Researcher: This site on a bacterial DUF1460 domain-containing protein mixes greasy and aromatic side chains with charges, mostly on loops. How can a minibinder cover the former while satisfying the latter?

The target is MTLDPQTLHTLQACLALRAATPPGAAKGELRALLAQQFLGLPYAANQLVGSATVPERLIIDFRGLDCFTLLDYVAALGVSDSVAAFIQNLIETRYADGEISFPQRKHFFSDWACRSKVVARDITALIGSLAVTVEKSLNQKADGGVYLAGLPVVARTITHIPGTDVDAGCISRLRSGDYIGIYTPLAGLDVTHVGILVHTAAGPVLRHASSHPSRHKVVDSPFIEYVRATSGIVVLRPE

The starting binder is QLPEFSFFHSRFSKDVLKEAFKEFGKKLDDLIRKSDDDDDDDDDFSEKLEKLLQEFLKMLYIIFYP

Here is the predicted structure of the unmutated complex.
């Protein structure tokens, strides 16, 4: 696997930061530190290669990030002490059972909490007592068609905290490094956006690869203001 | 009517936007049909419509401005 110079530079900087972190540091704090190295990197859609008709390829490219590849990279870096370890951990993070194929790609945020290798635990109900559960038929559109051709429809219970119910109590129970999914009521989908919760001196932020036209890069958005304008949040805590 | 797809989400691009409008349209049609059958409270219809619009606008906002 040959990485472009810009990707390798950032990857090596992350590995050096991890090596400099004391043993026993909180998993989430390490992920927040690693995610900080991605701030300002450009947003780019459609970076992954693979579909029902195109063979899957493992893509590692920090020159353009979408919201989910940012999380893939940060999660894999959080458990990696070398470039070789990062590549292997990324495969296990992004693909169920470590198989590089379109069917095994974790297409849904909730896959992270239930498809092997499981990389996070769904703690949404512990964050907010007003969490709501919704039964979803993931991949299946309201009219019965599918988002992902050739892939199954998966029954899954999705728990979210409505955006207007995210209060100071919820914030106090969130930890830096928690993965945040932006819940959608759309049939067949769990979330439509993802990011990482980080507590800063100026308050909590969502660290995320934003496709917003005025940003179009990895940024910090004020968390409370951001999520209260949404349908709600799903919280996955790093394992 | 709709912004260009250059503002779409990375995982489910155009399909997410299309489904948002389809689901909104279906819910709006259902609301109008129930209002016609019920024959009574215009304030109730207005309240339900406002709630439906608020939910739809929240969803669109994240599609365009994640």
């Amino acid at each position: 696997m040959t990485l472009d110079p810009q990707t390798l530079h950032t990857l090596q900087a992350c590995l050096a930061l991890r090596a400099a972190t004391p043993p026993g540091a909180a998993k989430g704090e390490l992920r927040a530190l690693l995610a900080q190295q991605f701030l300002g990197l450009p947003y780019a859609a459609n970076q992954l290669v693979g579909s029902a008709t195109v063979p899957e390829r493992l893509i590692i490219d920090f020159r353009g990030l979408d919201c989910f590849t940012l999380l893939d990279y940060v999660a894999a870096l959080g458990v990696s002490d070398s470039v070789a370890a990062f590549i292997q951990n990324l495969i296990e993070t992004r693909y169920a059972d470590g198989e590089i194929s379109f069917p095994q790609r974790k297409h849904f945020f909730s896959d992270w909490a239930c498809r092997s290798k499981v990389v996070a635990r769904d703690i949404t109900a512990l964050i907010g007592s007003l969490a709501v559960t919704v039964e979803k038929s993931l991949n299946q559109k309201a009219d019965g068609g599918v988002y992902l051709a050739g892939l199954p429809v998966v029954a899954r219970t999705i728990t979210h905290i409505p955006g207007t119910d995210v209060d100071a109590g919820c914030i106090s129970r969130l930890r830096s490094g928690d993965y945040i999914g932006i819940y959608t009521p759309l049939a067949g989908l769990d979330v439509t956006h993802v990011g990482i919760l980080v507590h800063t001196a100026a308050g909590p932020v969502l660290r995320h690869a934003s496709s917003h036209p005025s940003r179009h890069k990895v940024v910090d958005s004020p968390f409370i203001e951001y999520v209260r304008a949404t349908s709600g949040i799903v919280v996955l805590r790093p394992e | 009517q709709l912004p260009e797809f250059s503002f779409f989400h990375s995982r489910f691009s155009k399909d997410v936007l299309k489904e948002a409008f389809k689901e909104f349209g279906k819910k709006l049609d259902d609301l109008i049909r129930k209002s016609d059958d019920d024959d009574d409270d215009d304030d109730d219809f207005s309240e339900k419509l406002e709630k439906l619009l608020q939910e739809f606008l929240k969803m669109l906002y994240i599609i365009f401005y994640p």

Modeller: All structures and binding effects here are computed by a model, not measured. Each variant is compared with the template, the best design so far. Edits always refer to binder residues.

Researcher: What does E19R+A20V do in the first helix?

Modeller: It scores far below the template, with no reliable placement. Glu19 lay against the target's Lys141 and Tyr147, near the like-charged Asp143, and Ala20 against its Leu186. Arginine might suit Asp143 but repel Lys141, while valine might crowd Leu186.

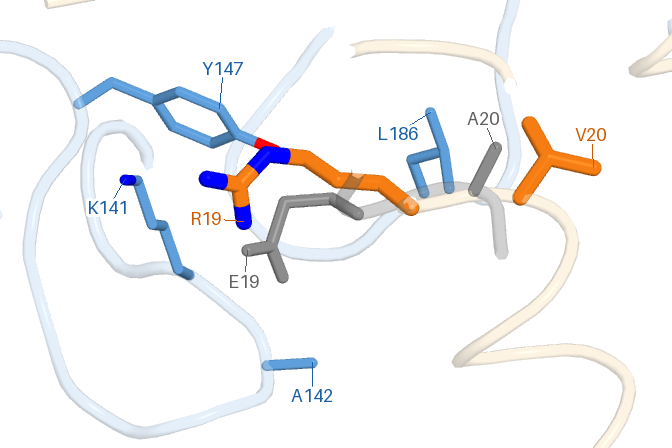
E19R+A20V by the target's Lys141, Tyr147 and Leu186, with old side chains gray, new ones orange and target residues blue. Throughout, dashed lines are the polar contacts of just the one model drawn; the text follows the consensus of the predictions, so the two can differ.

Researcher: And R11M+Y65R, one in each terminal loop?

Modeller: That is predicted to be damaging. Methionine gives up Arg11's salt bridge to the target's Asp72 and its contact with Phe68. Tyr65's ring rested on the target's His212 and Pro213, whereas arginine only grazes that area. Either loss could outweigh the contacts gained nearby.

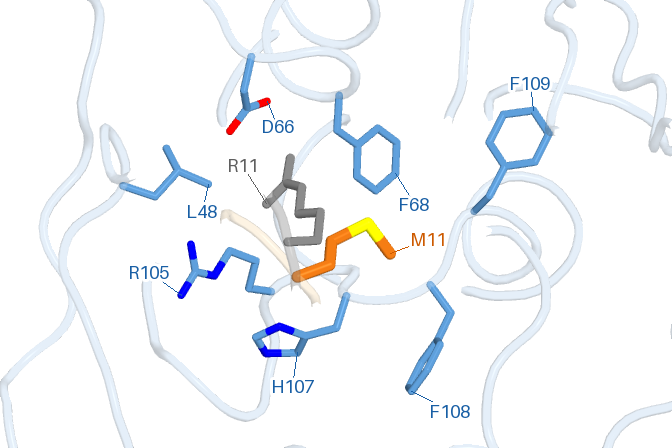
R11M near the target's Asp66, Phe68 and Arg105.

Researcher: How about R11W+E19I+E23L?

Modeller: The variant falls far below the template, and its position is uncertain. Hydrophobic groups replace three charged ones, including salt-bridging Arg11 and Glu23, which hydrogen-bonded to the backbone of the target's Ala187. Neither tryptophan nor leucine can reproduce those interactions.

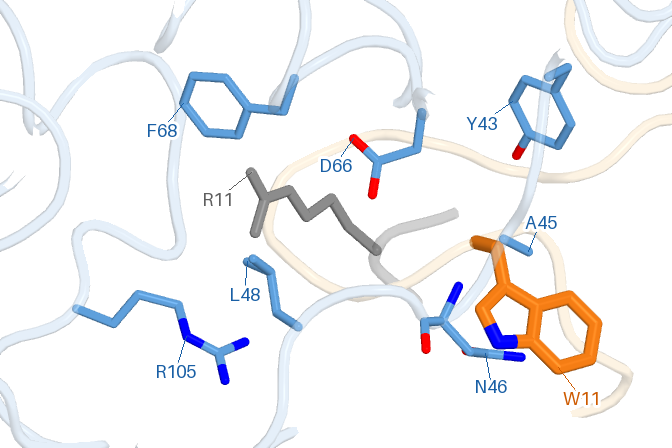
R11W, overlaid on the earlier pose, near the target's Leu48, Phe68 and Arg105.

Researcher: What happens with F7Y+F12V+A20Q?

Modeller: Heavy damage is predicted, and no dependable complex emerges. Phe7 hardly reached the target, but Phe12 nestled among its Phe108, Leu148 and Leu189. Valine may underfill that patch, or glutamine may fit poorly against the target's Leu186.

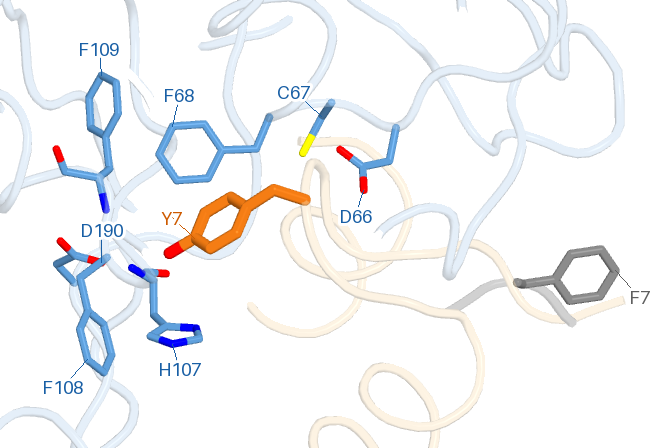
F7Y, overlaid on the earlier pose, near the target's Cys67, Phe68 and His107.

Researcher: Consider F8I+E19M+A20Y+E23S.

Modeller: It scores far lower, without a trustworthy pose. Phe8 made only glancing contacts. Tyrosine adds considerable bulk where Ala20 met the target's Leu186, and serine may be too short for Glu23's hydrogen bond, though no single cause stands out.

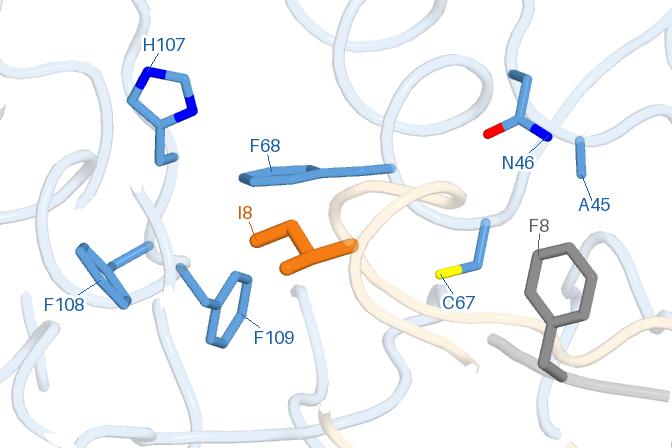
F8I, overlaid on the earlier pose, near the target's Phe68, His107 and Phe108.

Researcher: What about V16M+E19W+Y65F+P66W?

Modeller: These are predicted to be severely damaging, leaving the binder without a clear placement. Val16 sat on the target's Leu189 and Pro66 on its His193. Enlarging both, along with Glu19, may exceed the available room.

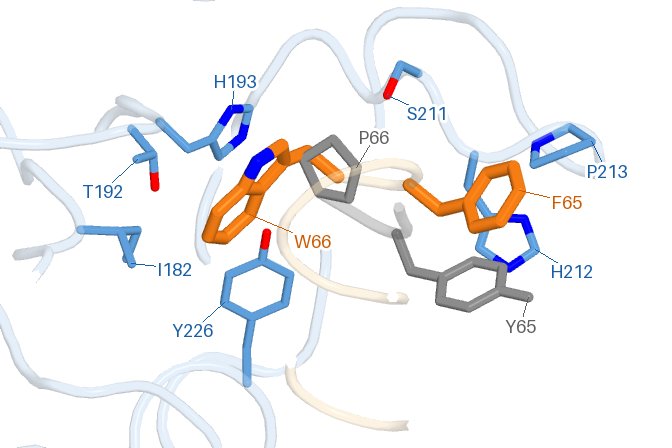
P66W and Y65F near the target's His193, His212 and Pro213.

Researcher: And E19V+E23R?

Modeller: Far below the template, with an unresolved pose. Valine removes the charge beside the target's Lys141, while arginine cannot accept the backbone hydrogen bond that Glu23 presumably took from its Ala187.

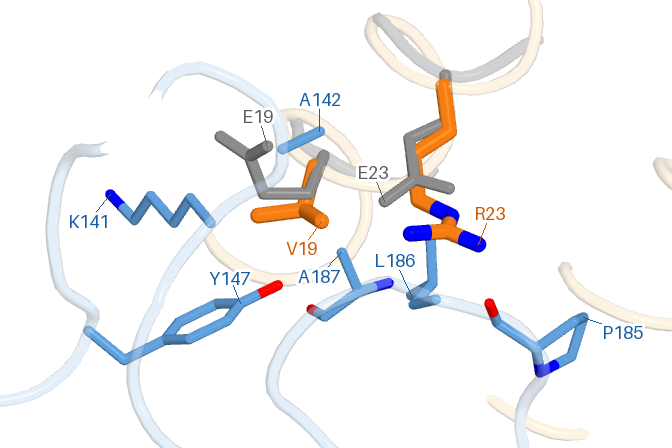
E19V+E23R, overlaid on the earlier pose, near the target's Lys141, Tyr147 and Ala187.

Researcher: How does R11I+D15E+V16S+E23L fare?

Modeller: The predicted damage is large, and the placement unreliable. Arg11 and Glu23 lose their polar groups, and serine offers little to the target's Leu189. Glutamate keeps Asp15's charge but could misalign its salt bridge with the target's Lys141.

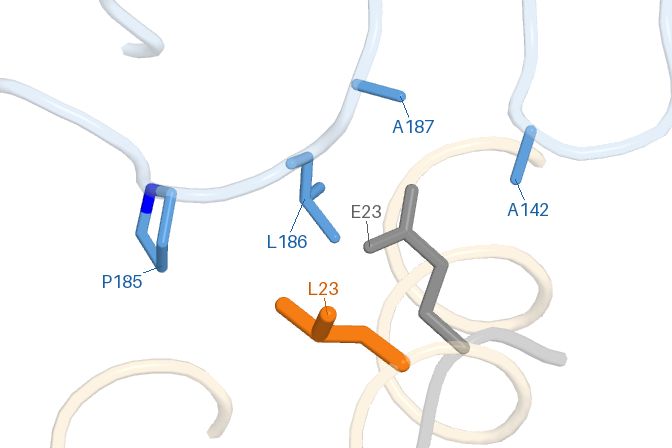
E23L beside the target's Ala142, Leu186 and Ala187.

Researcher: What comes of H9T+R11A+P66Y?

Modeller: It scores below the template. Tyr66 gains a hydrogen bond to the target's Tyr43 and keeps the backbone bond to its Ser210. However, His9's bond to the target's Thr192 and Arg11's salt bridge disappear, and their smaller replacements make only faint contact.

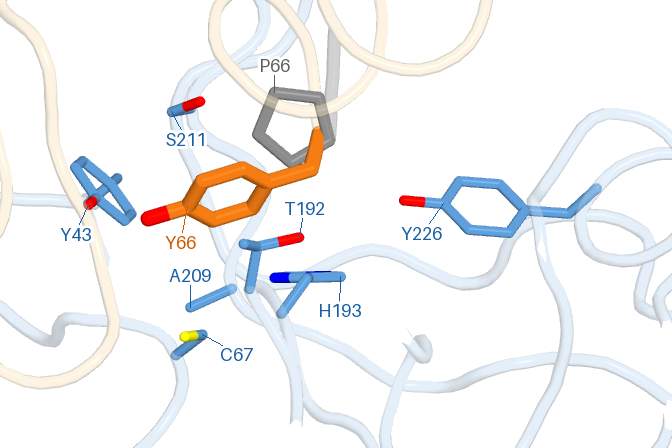
P66Y among the target's Tyr43, Cys67 and His193.

Researcher: And F8Y+M59T?

Modeller: The pair is predicted to be advantageous and becomes the template. Phe8 only skimmed the target's Tyr43 and Ser211, whereas Tyr8 packs against its Phe68. In the second helix, Thr59 keeps methionine's contact with the target's Leu186, and Glu55 takes over at its Pro185. Better aromatic packing may help, but neither edit is isolated.

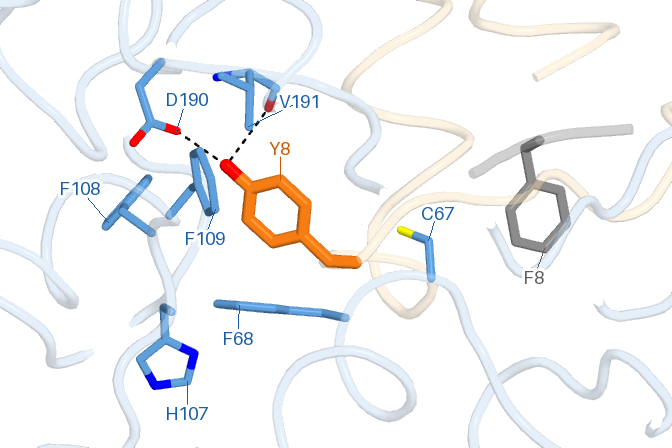
F8Y near the target's Phe68, His107 and Asp190, with the old binder overlaid on the new pose.

Researcher: From there, what does F5L+R11N+F12I do?

Modeller: It scores above the template, so all three carry forward. Ile12 preserves the hydrophobic contact Phe12 now had with the target's Tyr147 and Leu148. Leu5 makes no lasting contact, and Asn11 drops the bond Arg11 had shifted to, with the target's Gly50 backbone. These contacts don't explain the gain.

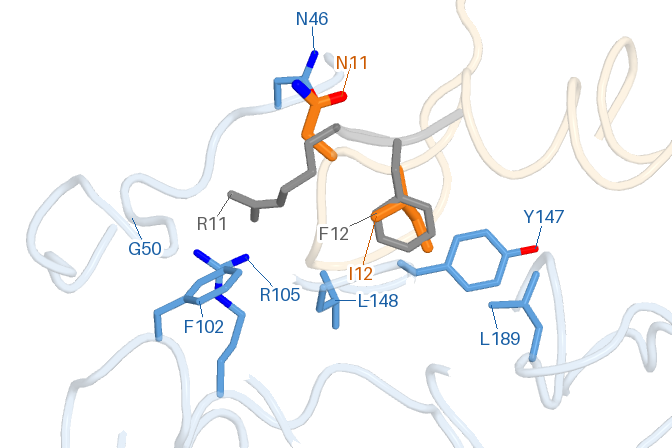
F12I and R11N near the target's Asn46, Tyr147 and Leu148.

Researcher: How about E19G+K58R?

Modeller: That lands below the template. Arg58, in the second helix, covers the target's Ala229 and Thr230 just as lysine did. Glycine abandons the packing on the target's Lys141 and Tyr147 and may loosen the first helix, making it the likelier cause.

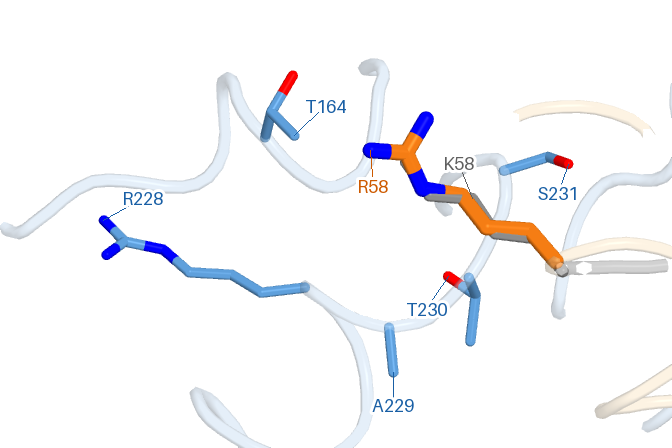
K58R beside the target's Ala229 and Thr230.

Researcher: And S6Q+P66V?

Modeller: It is predicted to be strongly damaging. Yet Gln6 reaches the target's Tyr43, Ala45 and Asp66, where serine made little contact, and Val66 adds a backbone bond to its Ser211. Lys58 slips off the target's Ala229 and Tyr65 off its Pro213, so the new contacts may come at the expense of the overall fit.

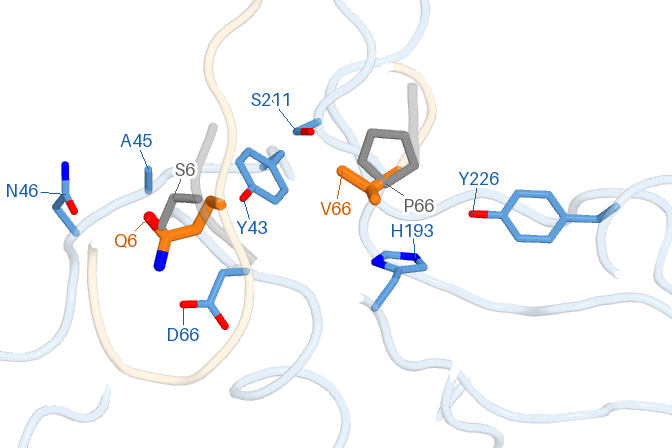
P66V and S6Q near the target's Tyr43, His193 and Ser211.

Researcher: What of F7I+Y8T+T59F+Y65E?

Modeller: This variant scores far below the template. Tyr8 had settled on the target's Leu189 and Val191, hydrogen-bonding to Asp190, and threonine loses all that. Glu65 only brushes the target's His212. Ile7 and Phe59 keep their predecessors' partners, so suspicion falls on the lost tyrosines.

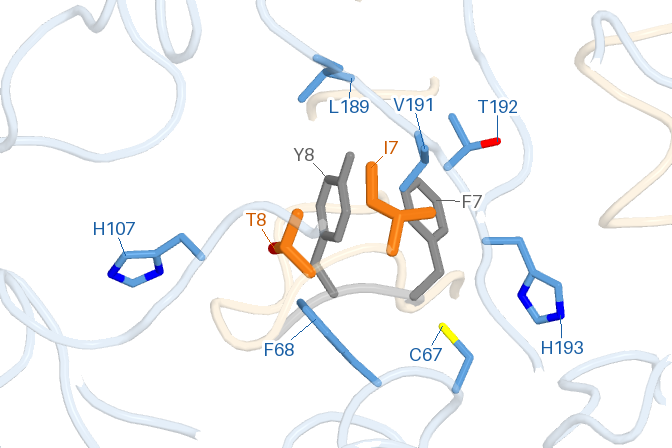
Y8T and F7I near the target's Phe68, Leu189 and Thr192.

Researcher: And Y8P+T59I?

Modeller: Those are predicted to be tolerated, scoring about level, so the template stays. Pro8 forfeits tyrosine's hydrogen bond but packs on the target's Cys67, Phe68 and Thr192, while Ile59 spans its Pro185 and Leu186. Nonpolar packing may compensate.

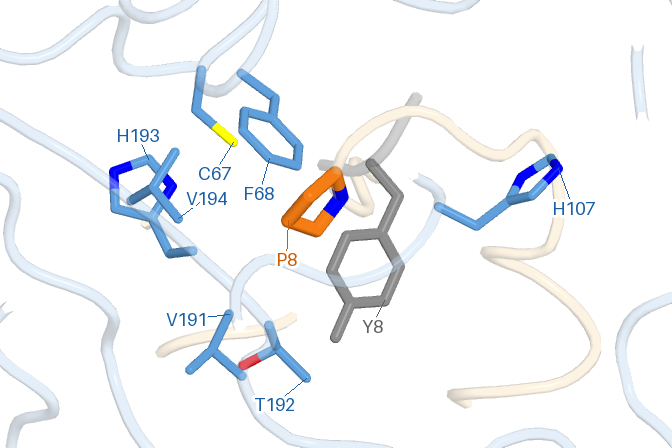
Y8P beside the target's Cys67, Phe68 and Thr192.

Researcher: What does P3D+H9G+Y65F do?

Modeller: It roughly ties with the template and isn't kept. Position 3 has no persistent contact either way, and Phe65 still meets the target's His212. Glycine sheds His9's packing and its bonds to the target's Asp72, Arg105 and Lys106. New bonds from Gly9 and Ser6 to the target's Asp66, and Tyr8 to its Asp72, may offset that.

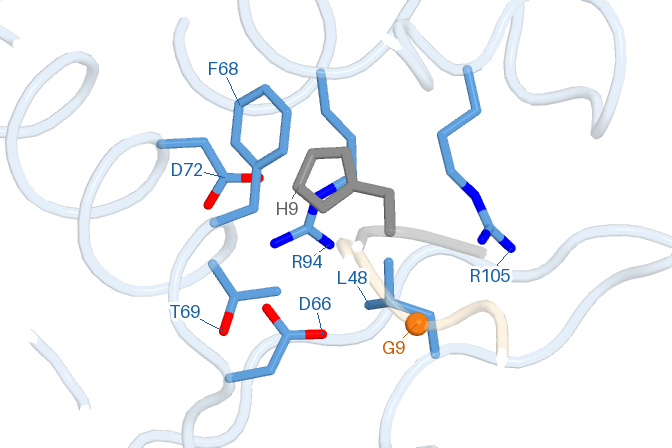
H9G near the target's Phe68, Asp72 and Arg105.

Researcher: How about N11Y+E55P+P66G?

Modeller: The set is predicted to be tolerated, leaving the template unchanged. Unlike asparagine, Tyr11 packs on the target's Phe102 and Leu148 and bonds to its His107. Pro55 loosens contact with the target's Pro185, and Gly66 leaves its His193 but retains the backbone bond to Ser210. Gains and losses may cancel.

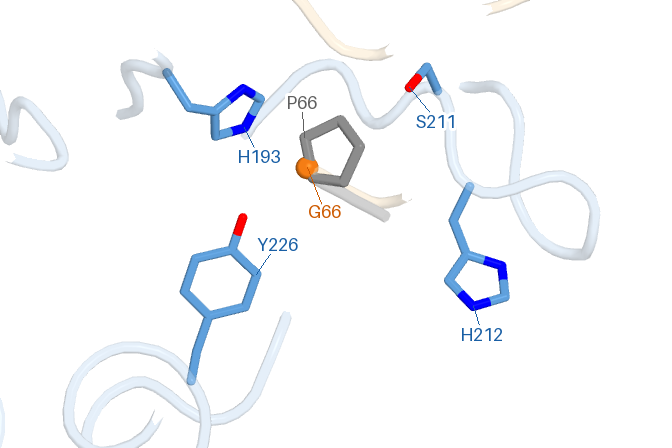
P66G near the target's His193 and Ser211.

Researcher: And E4D+F7Y+H9G+E19Q?

Modeller: It scores above the template and replaces it. Asp4 hydrogen-bonds to the target's Tyr43 instead of His216. Tyr7 packs on the target's Cys67 and Phe68 and bonds to the backbone of Thr192, which phenylalanine merely rested on. Gly9 gives up histidine's contacts, perhaps letting the loop resettle. Neutral Gln19 keeps glutamate's packing and turns likely repulsion from the target's Asp143 into a hydrogen bond. The credit cannot be divided.

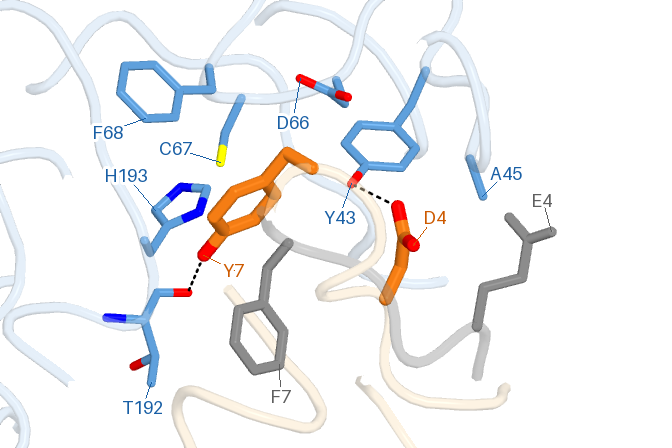
F7Y and E4D near the target's Tyr43, Phe68 and Thr192, with the old binder overlaid on the new pose.

Researcher: Which design is best overall?

Modeller: This one, combining F8Y+M59T, F5L+R11N+F12I and E4D+F7Y+H9G+E19Q. It scores far above the start, with a confidently predicted interface.

Its sequence is QLPDLSYYGSNISKDVLKQAFKEFGKKLDDLIRKSDDDDDDDDDFSEKLEKLLQEFLKTLYIIFYP

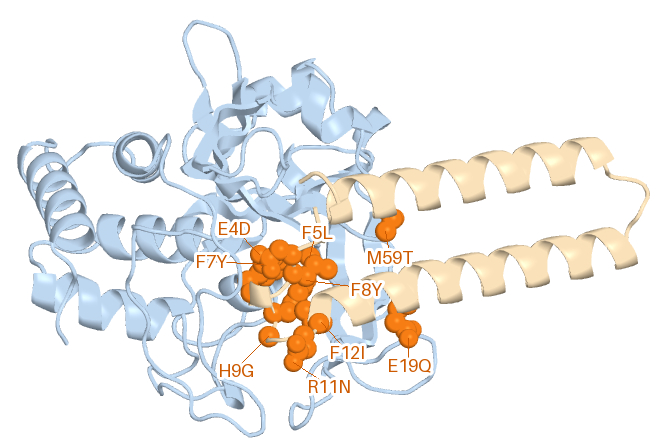
The final complex, with the target pale blue, the binder pale orange and side chains that differ from the start as orange spheres.

Researcher: So what does this target want?

Modeller: The predictions favor a binder loop that both packs and hydrogen-bonds, with Tyr7 on the target's Phe68 and Tyr8 reaching its Leu189 and Asp190, although proline at 8 is tolerated in combination.

Along the first helix, they favor hydrophobic Ile12 and Val16 against the target's Tyr147 and Leu189, and small Ala20 against its Leu186. Polar partners complete that face: Asp15 for the target's Lys141, Gln19 and Lys22 for its Asp143, and Glu23 for its Ala187 backbone. Further along, Ile62 covers the target's Ile182 and Tyr226, an aromatic at 65 meets its His212, and the backbone at 66 bonds to its Ser210.

Variants that enlarge Ala20, replace Glu23, or put glycine at 19 or a charge at 65 all score lower. Those edits always come with others, so avoiding them is a precaution rather than a firm rule.